The target is a YbaB/EbfC DNA-binding family protein from Rhodococcus.

Target sequence: MSASDQRVTEIVESVRTRLGALQDCVAALGVVSGTATSPDGLVRAEVDGNGALTGLWLAEALRGHHTRDVTASILATAHEAARVAAAERARLLGELRGALG

Starting nanobody, numbered sequentially along the chain: QVQLVESGGSLVQPGGSLRLSCAASGRTDIIFVMGWFRQAPGKEREFVAAINLITGRTNYADSAKGRFTLSRDNTKNTVYLQMNSLKPDDTAVYYCAANNYLRLSSNAAEYAYWGQGTQVTVSS

Co-folded model of the target and the binder:
């Protein structure tokens, strides 16, 4: 194998490695989600990688709470789930940026 | 947050085959890579193989290529290491590892989660 052929091989492998990193990141971004549970454990929320609410679970014990308090807990829990998903998305994009150097 | 449990280690004869399993539990939504390392007595922990859980891309150590196959079953959060044509040199404790980074790293220091290990012994 000539020096010129070896250089071409190294370039192709470098491109292949970077493509793999991009493909891995795109795939991981497609499965990002965020979940959160309220401090009292009565509300759980799940969001997708765009922050859209995809799940909401409410415990029966909420029946004894004022509607205003339940509403506030739901909103806070959904926002926390969204913060979790956004942080994970940012971390994955940061890893990709480092890999593409 | 993430627990890894290995199984399948046993005593086998040279030339034999063995399938190791590693099941992940807990916060499995945060791990993207799982892999295998091994450690023989008196030696440093050695990379065997790693797999991206989403894409299925793999990385094998030279000592594993052609004899070992790493696969995944995402419905069970489990990876499998099929080991064929086993040699006495493959005798080691095999450790499952996982990470929330995407790299299929051969460096043990980059993995955040570890199992307790399963003993593989290849001897007549």
């Amino acid at each position: 194998m000539s020096a010129s052929d070896q250089r071409v091989t190294e370039i192709v492998e470098s491109v292949r490695t970077r493509l793999g990193a991009l493909q891995d990141c795109v795939a991981a971004l497609g499965v990002v989600s965020g979940t959160a549970t309220s401090p009292d454990g009565l509300v759980r929320a799940e969001v997708d990688g765009n922050g859209a609410l995809t799940g909401l679970w409410l415990a029966e014990a909420l029946r004894g709470h004022h509607t205003r308090d339940v509403t506030a807990s739901i909103l806070a829990t959904a926002h926390e789930a969204a913060r979790v998903a956004a942080a994970e998305r940012a971390r994955l994009l940061g890893e990709l940026r480092g890999a593409l150097g | 947050q993430v627990q890894l449990v290995e199984s399948g280690g046993s005593l086998v004869q040279p030339g034999g085959s063995l399938r190791l399993s590693c099941a992940a539990s807990g916060r499995t939504d945060i791990i993207f890579v799982m892999g295998w390392f091994r450690q023989a007595p008196g030696k440093e922990r050695e990379f065997v193989a790693a797999i991206n859980l989403i894409t299925g891309r793999t990385n094998y150590a030279d000592s594993a290529k052609g004899r070992f196959t790493l696969s995944r079953d995402n419905t069970k959060n489990t990876v499998y290491l099929q080991m064929n044509s086993l040699k006495p040199d493959d005798t080691a404790v095999y450790y499952c590892a996982a990470n929330n980074y995407l790299r299929l790293s051969s460096n043990a220091a980059e993995y955040a989660y570890w199992g307790q290990g399963t003993q593989v012994t290849v001897s007549s």

Nothing here was measured in a lab: the structures and outcomes are all computed predictions.

## Trial 1: Arg57

Replacing the binder's Arg57 with Tyr, in CDR2, decreases predicted affinity. Arg57 lies against target Gly20 and forms a salt bridge with target Asp24, whereas the variant has no reliable pose. Tyrosine lacks the positive charge to pair with Asp24, a likely cause. The starting design remains the incumbent.

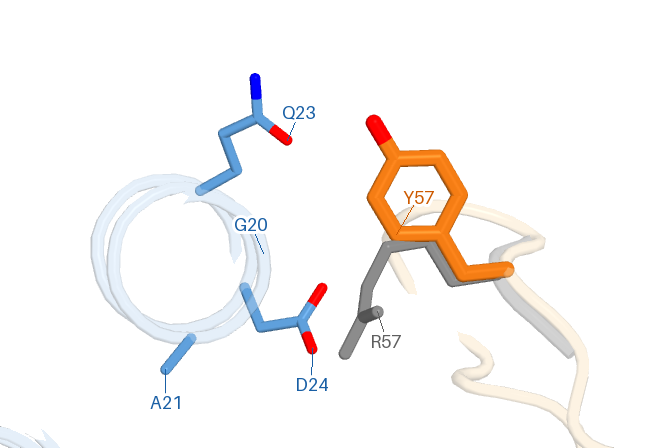
Arg57 to Tyr, overlaid on the earlier pose near target Gly20 and Asp24, with the old side chain gray, the new one orange and target residues blue. Each close-up shows one of several predicted models, with close polar atoms joined by dashes; the text follows the consensus of the predictions, so the two can differ.

## Trial 2: Ile30

With Ile30 to Asn in CDR1, the design is expected to be a stronger binder. Isoleucine makes no consistent contact with the target, while asparagine just grazes target Glu88. A polar amide may be a better neighbor for that carboxylate, though so faint a contact explains little. The Asn30 design becomes the incumbent.

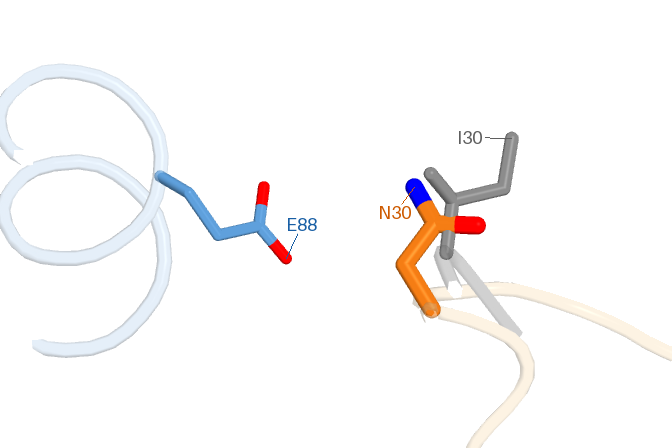
Ile30 to Asn, shown with target Glu88.

## Trial 3: Phe32 and Leu102

Phe32 to Tyr in CDR1, together with Leu102 to Arg in CDR3, sends computed binding sharply down. In the incumbent, Phe32 rests on target Ala28 and Leu92, and Leu102 fits against target Asp24, Cys25, Leu92 and Glu95. The model cannot place the variant with confidence. Both replacements bring polar groups to the hydrophobic surface around Leu92, which may be costly, but their effects cannot be separated. Neither is kept.

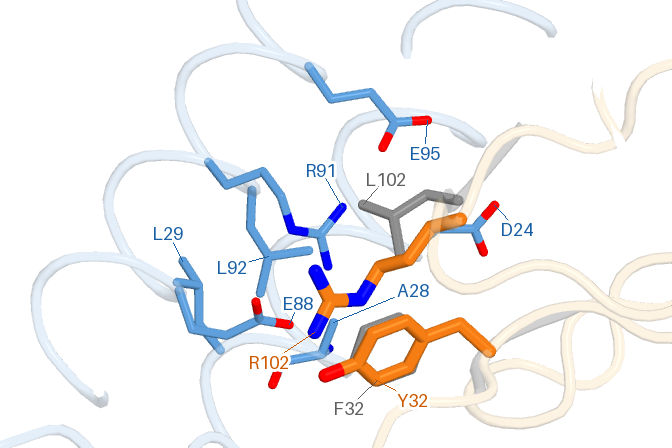
Phe32 to Tyr and Leu102 to Arg, overlaid on the earlier pose with target Asp24, Ala28, Leu92 and Glu95.

## Trial 4: Thr55 and Asn99

The design carrying Thr55 to Ser in CDR2 and Asn99 to Ser in CDR3 ranks higher. Ser55 touches and hydrogen-bonds to target Asp24 just as threonine does, and neither residue at 99 steadily contacts the target. The gains lie elsewhere: binder Ile54 meets target Val31, and binder Arg57 adds a hydrogen bond to the backbone of target Gly20. Smaller side chains may let the loops settle differently, but neither replacement can be credited alone. Both are carried forward.

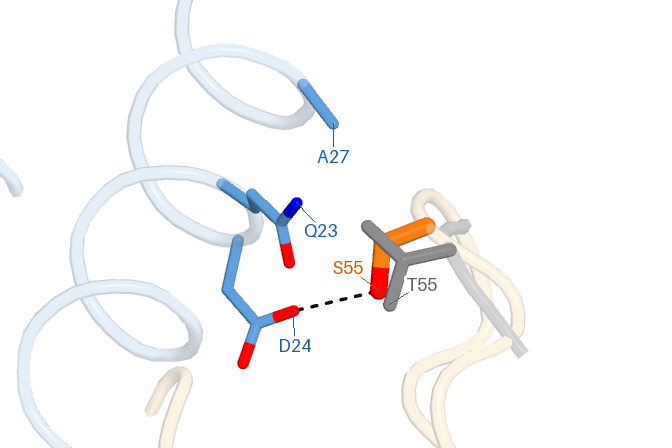
Thr55 to Ser, beside target Gln23, Asp24 and Ala27.

## Trial 5: Asn30 and Val33

Changing Asn30 back to Ile and the binder's Val33 to Thr, both in CDR1, makes the design less likely to bind, by the model. Asn30's light touch on target Glu88 and Arg91 disappears, as does the bond from binder Arg57 to the target's Gly20 backbone. Binder position 33 has no steady target contact either way. The result agrees with trial 2 in favoring Asn over Ile, although Thr33 may also contribute. The incumbent stands.

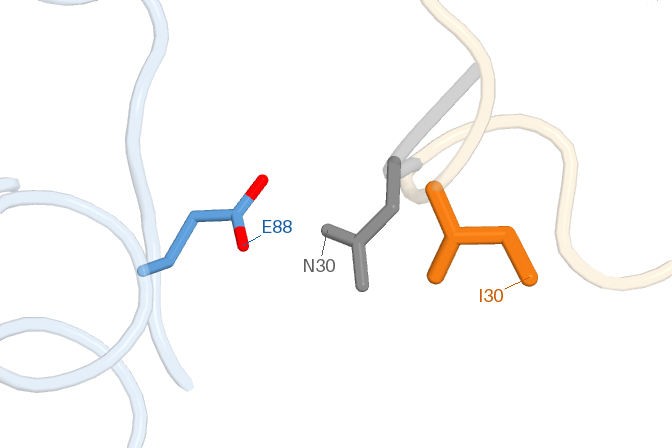
Asn30 to Ile, shown with target Glu88.

## Trial 6: Phe32 and Ser55

Phe32 to Ile combined with Ser55 to Met leaves predicted affinity about the same. Ile32 gives up target Ala28 and only brushes Arg91 and Leu92. Met55 cannot keep serine's hydrogen bond, but lies against target Asp24 and Ala27.

Nearby, binder Ile54 trades target Val31 for Ala28, binder Arg57 hydrogen-bonds to target Gln23 instead of Gly20, and binder Asn52 leaves target Asp24. Gains and losses may cancel, so neither replacement is shown to be neutral by itself. The incumbent keeps Phe32 and Ser55.

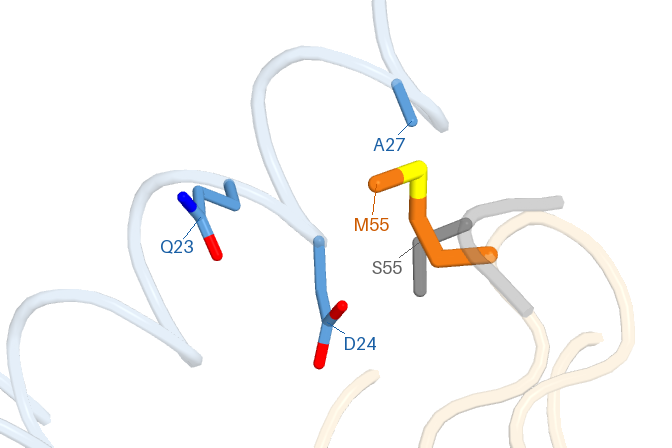
Ser55 to Met, beside target Gln23, Asp24 and Ala27.

## Trial 7: Asn30

Asn30 to Tyr is expected to give a much weaker binder. Locally, tyrosine does more than asparagine, pressing against target Glu88 and hydrogen-bonding to the backbone of target Ser33. In CDR2, however, Asn52 loses contact with target Asp24, and Arg57 loses its bond to the target's Gly20 backbone. Accommodating the rigid ring may shift the binder at the expense of that loop. Asn30 stays.

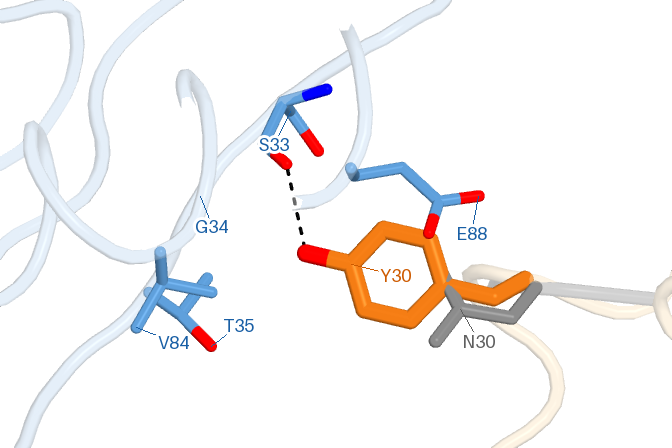
Asn30 to Tyr, with target Ser33, Val84 and Glu88.

## Trial 8: Leu102

Computed binding is essentially unchanged by Leu102 to Phe. The ring retains leucine's contacts with target Asp24, Cys25, Leu92 and Glu95, including the backbone hydrogen bond to Glu95, and extends to Ala21 and Leu96. Binder Arg103 gains packing against Glu95, while binder Ser55 loses its packing against Asp24. The site seems to accept a larger hydrophobic residue without rewarding it. The incumbent retains Leu102.

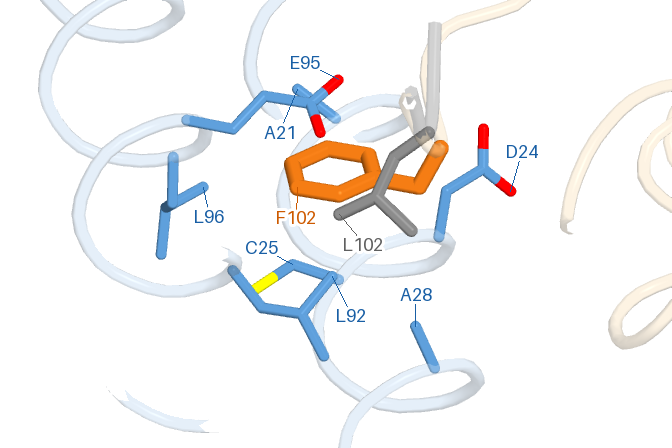
Leu102 to Phe, among target Ala21, Asp24, Cys25, Leu92, Glu95 and Leu96.

## Trial 9: Arg57

Predicted affinity falls steeply with Arg57 to Ser. The incumbent's arginine lies along target Gly20 and Asp24, bonding to the backbone of the first and forming a salt bridge with the second. The variant's pose is uncertain. Serine is uncharged and probably too short to span these partners, and it is not adopted.

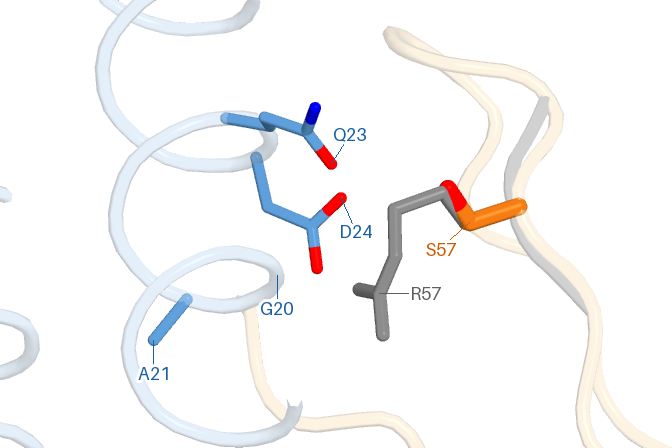
Arg57 to Ser, overlaid on the earlier pose with target Gly20, Gln23 and Asp24.

## Trial 10: Phe32

The Phe32 to Asn variant ranks far lower. Where phenylalanine covers target Ala28 and Leu92, asparagine merely skims Glu88, Arg91 and Leu92. Isoleucine also makes only light contact in trial 6 without such a fall, so polarity may matter as well as size, although Met55 complicates that comparison. The incumbent is unchanged.

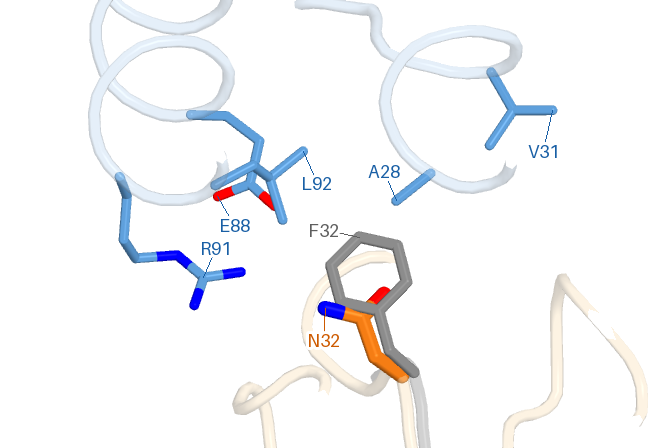
Phe32 to Asn, with target Ala28, Glu88, Arg91 and Leu92.

## Trial 11: Arg103

After Arg103 to Gly in CDR3, the design is far less likely to bind, by the model. Arg103 holds target Glu95 through both a backbone hydrogen bond and a salt bridge, and no dependable pose emerges for the variant. Glycine could still offer the backbone bond, so the lost charge, a more flexible loop or both are plausible causes. Arg103 is retained.

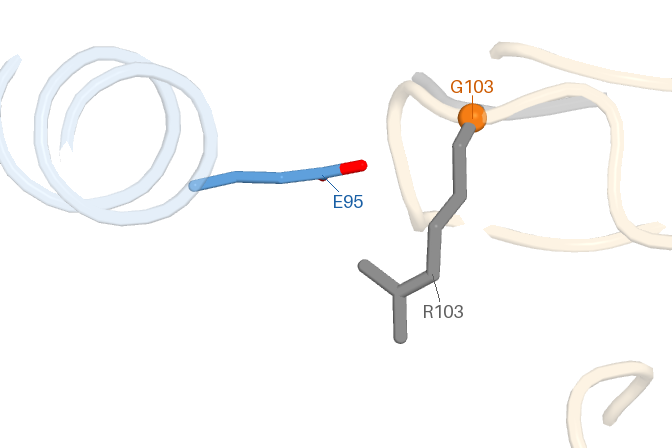
Arg103 to Gly, overlaid on the earlier pose next to target Glu95.

## Trial 12: Phe32

Phe32 to Trp increases predicted affinity. Tryptophan preserves the contacts with target Ala28 and Leu92, spreads onto target Val31, Val32 and Glu88, and hydrogen-bonds to Glu88. Binder Asn30 also settles against Glu88. The indole appears well suited here, with a broad face for the hydrophobic patch and an NH for the acidic residue at its edge. This design becomes the incumbent.

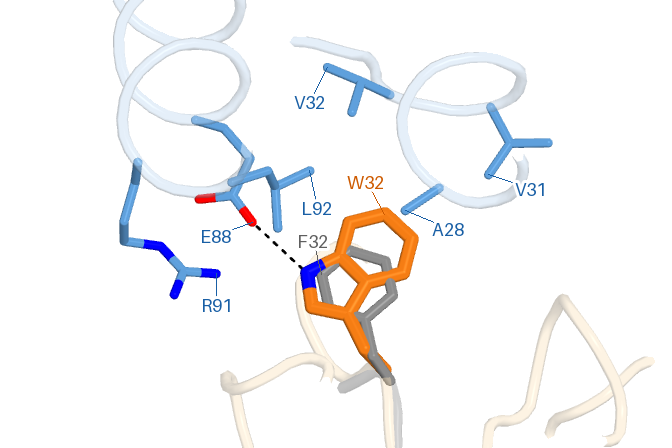
Phe32 to Trp, among target Ala28, Val31, Val32, Glu88 and Leu92.

## Trial 13: Arg57

With Arg57 to Lys, computed binding goes down by a large margin. The arginine now lies along target Gly20, Gln23 and Asp24, with its hydrogen bond and salt bridge intact, while the lysine variant cannot be positioned reliably. Positive charge alone seems insufficient. Taken with Tyr and Ser, this suggests that the site needs arginine's reach and its flat guanidinium group, which can engage two partners at once. Arg57 stays.

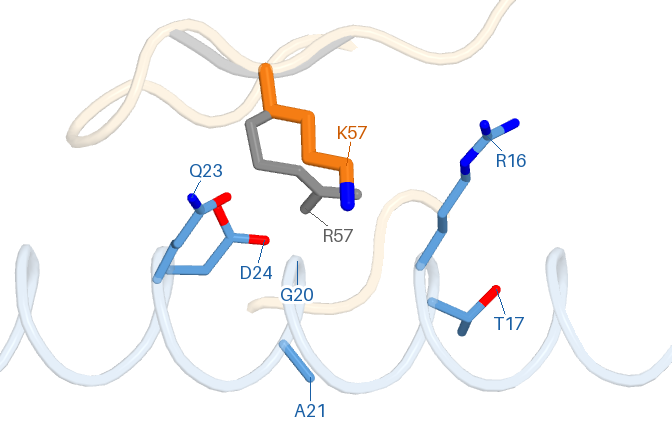
Arg57 to Lys, overlaid on the earlier pose with target Gly20, Gln23 and Asp24.

## Trial 14: Asn30

Asn30 to Arg yields a design expected to be a stronger binder. Arginine keeps asparagine's packing against target Glu88 and adds both a salt bridge to it and a hydrogen bond to the backbone of target Ser33. Tyrosine reaches that same backbone in trial 7, so the advantage more likely comes from charge and flexibility, though that trial lacks Trp32. Arg30 joins the incumbent.

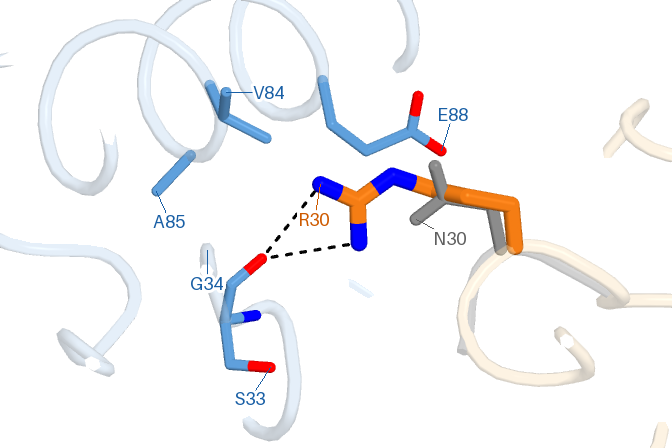
Asn30 to Arg, with target Ser33, Val84 and Glu88.

## Trial 15: Ser55

Ser55 to Tyr ranks much lower than the incumbent. Serine sits against target Asp24 and hydrogen-bonds to it, whereas tyrosine lies on target Gln23 and Ala27. Binder Asn52 and Arg57 also lose their packing against Asp24. Since the Met55 design holds level without the hydrogen bond, the likelier problem is a bulky ring displacing CDR2 from Asp24. The replacement is dropped.

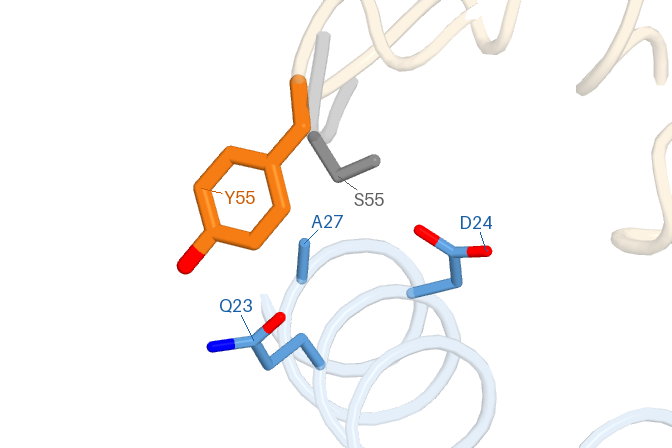
Ser55 to Tyr, beside target Gln23, Asp24 and Ala27.

## Trial 16: Arg30 and Trp32

Arg30 to Ile with Trp32 to Phe restores the starting CDR1, and predicted affinity decreases greatly. These replacements remove both side chains that bond to target Glu88, along with the donor to target Ser33 and the larger ring covering target Val31 and Val32. The variant has no trustworthy pose. Each replacement's share is unknown, but the direction agrees with trials 2, 12 and 14. The incumbent remains.

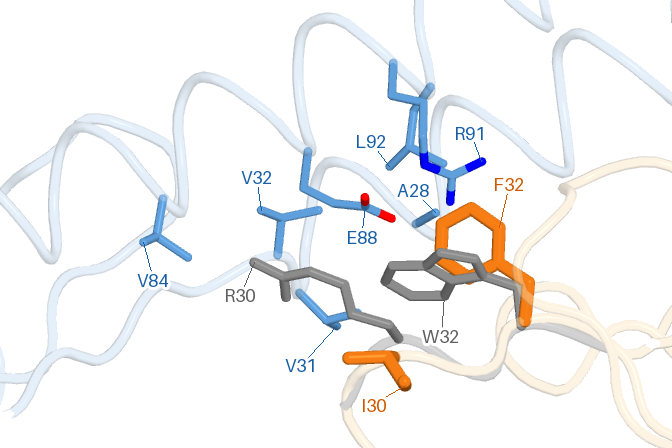
Arg30 to Ile and Trp32 to Phe, overlaid on the earlier pose with target Ala28, Val31, Val32, Glu88 and Leu92.

## The resulting design

The best design is the one from trial 14, carrying Ile30 to Arg, Phe32 to Trp, Thr55 to Ser and Asn99 to Ser. It ranks far above the start, and its interface is predicted with confidence.

Final sequence: QVQLVESGGSLVQPGGSLRLSCAASGRTDRIWVMGWFRQAPGKEREFVAAINLISGRTNYADSAKGRFTLSRDNTKNTVYLQMNSLKPDDTAVYYCAASNYLRLSSNAAEYAYWGQGTQVTVSS

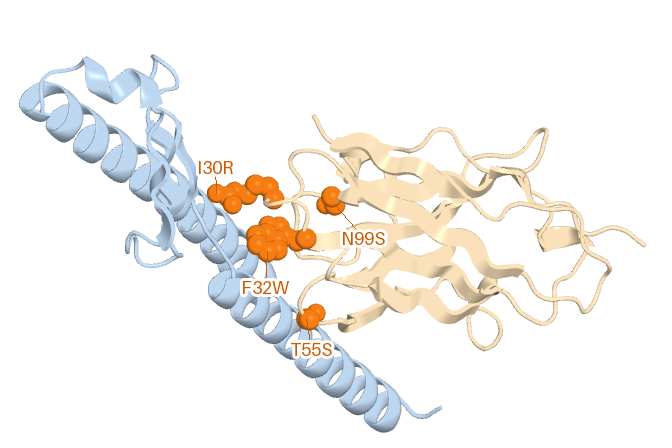
The whole final complex, with the target pale blue, the binder pale orange and side chains that differ from the start as orange spheres.

## What this target wants

The predictions favor a binder that covers the hydrophobic patch around target Ala28, Val31 and Leu92 and pairs an arginine with each of three acidic residues: binder Arg57 with Asp24, Arg30 with Glu88, and Arg103 with Glu95. On the patch, they favor Trp at binder position 32 and either Leu or Phe at 102. At 55 they favor a small hydroxyl side chain facing Asp24, although serine's advantage over threonine is seen only together with Ser99. Binder Asn52, Ile54, Asn100 and Tyr101 complete the modelled interface and remain untested.

The predictions argue against Tyr, Ser or even Lys at 57, Gly at 103, Asn at 32, Ile or Tyr at 30, Tyr at 55, and the pairing of Tyr32 with Arg102. Extra contacts alone do not reliably raise predicted affinity, so a new one is best judged alongside what happens to CDR2's hold on target Gly20 and Asp24.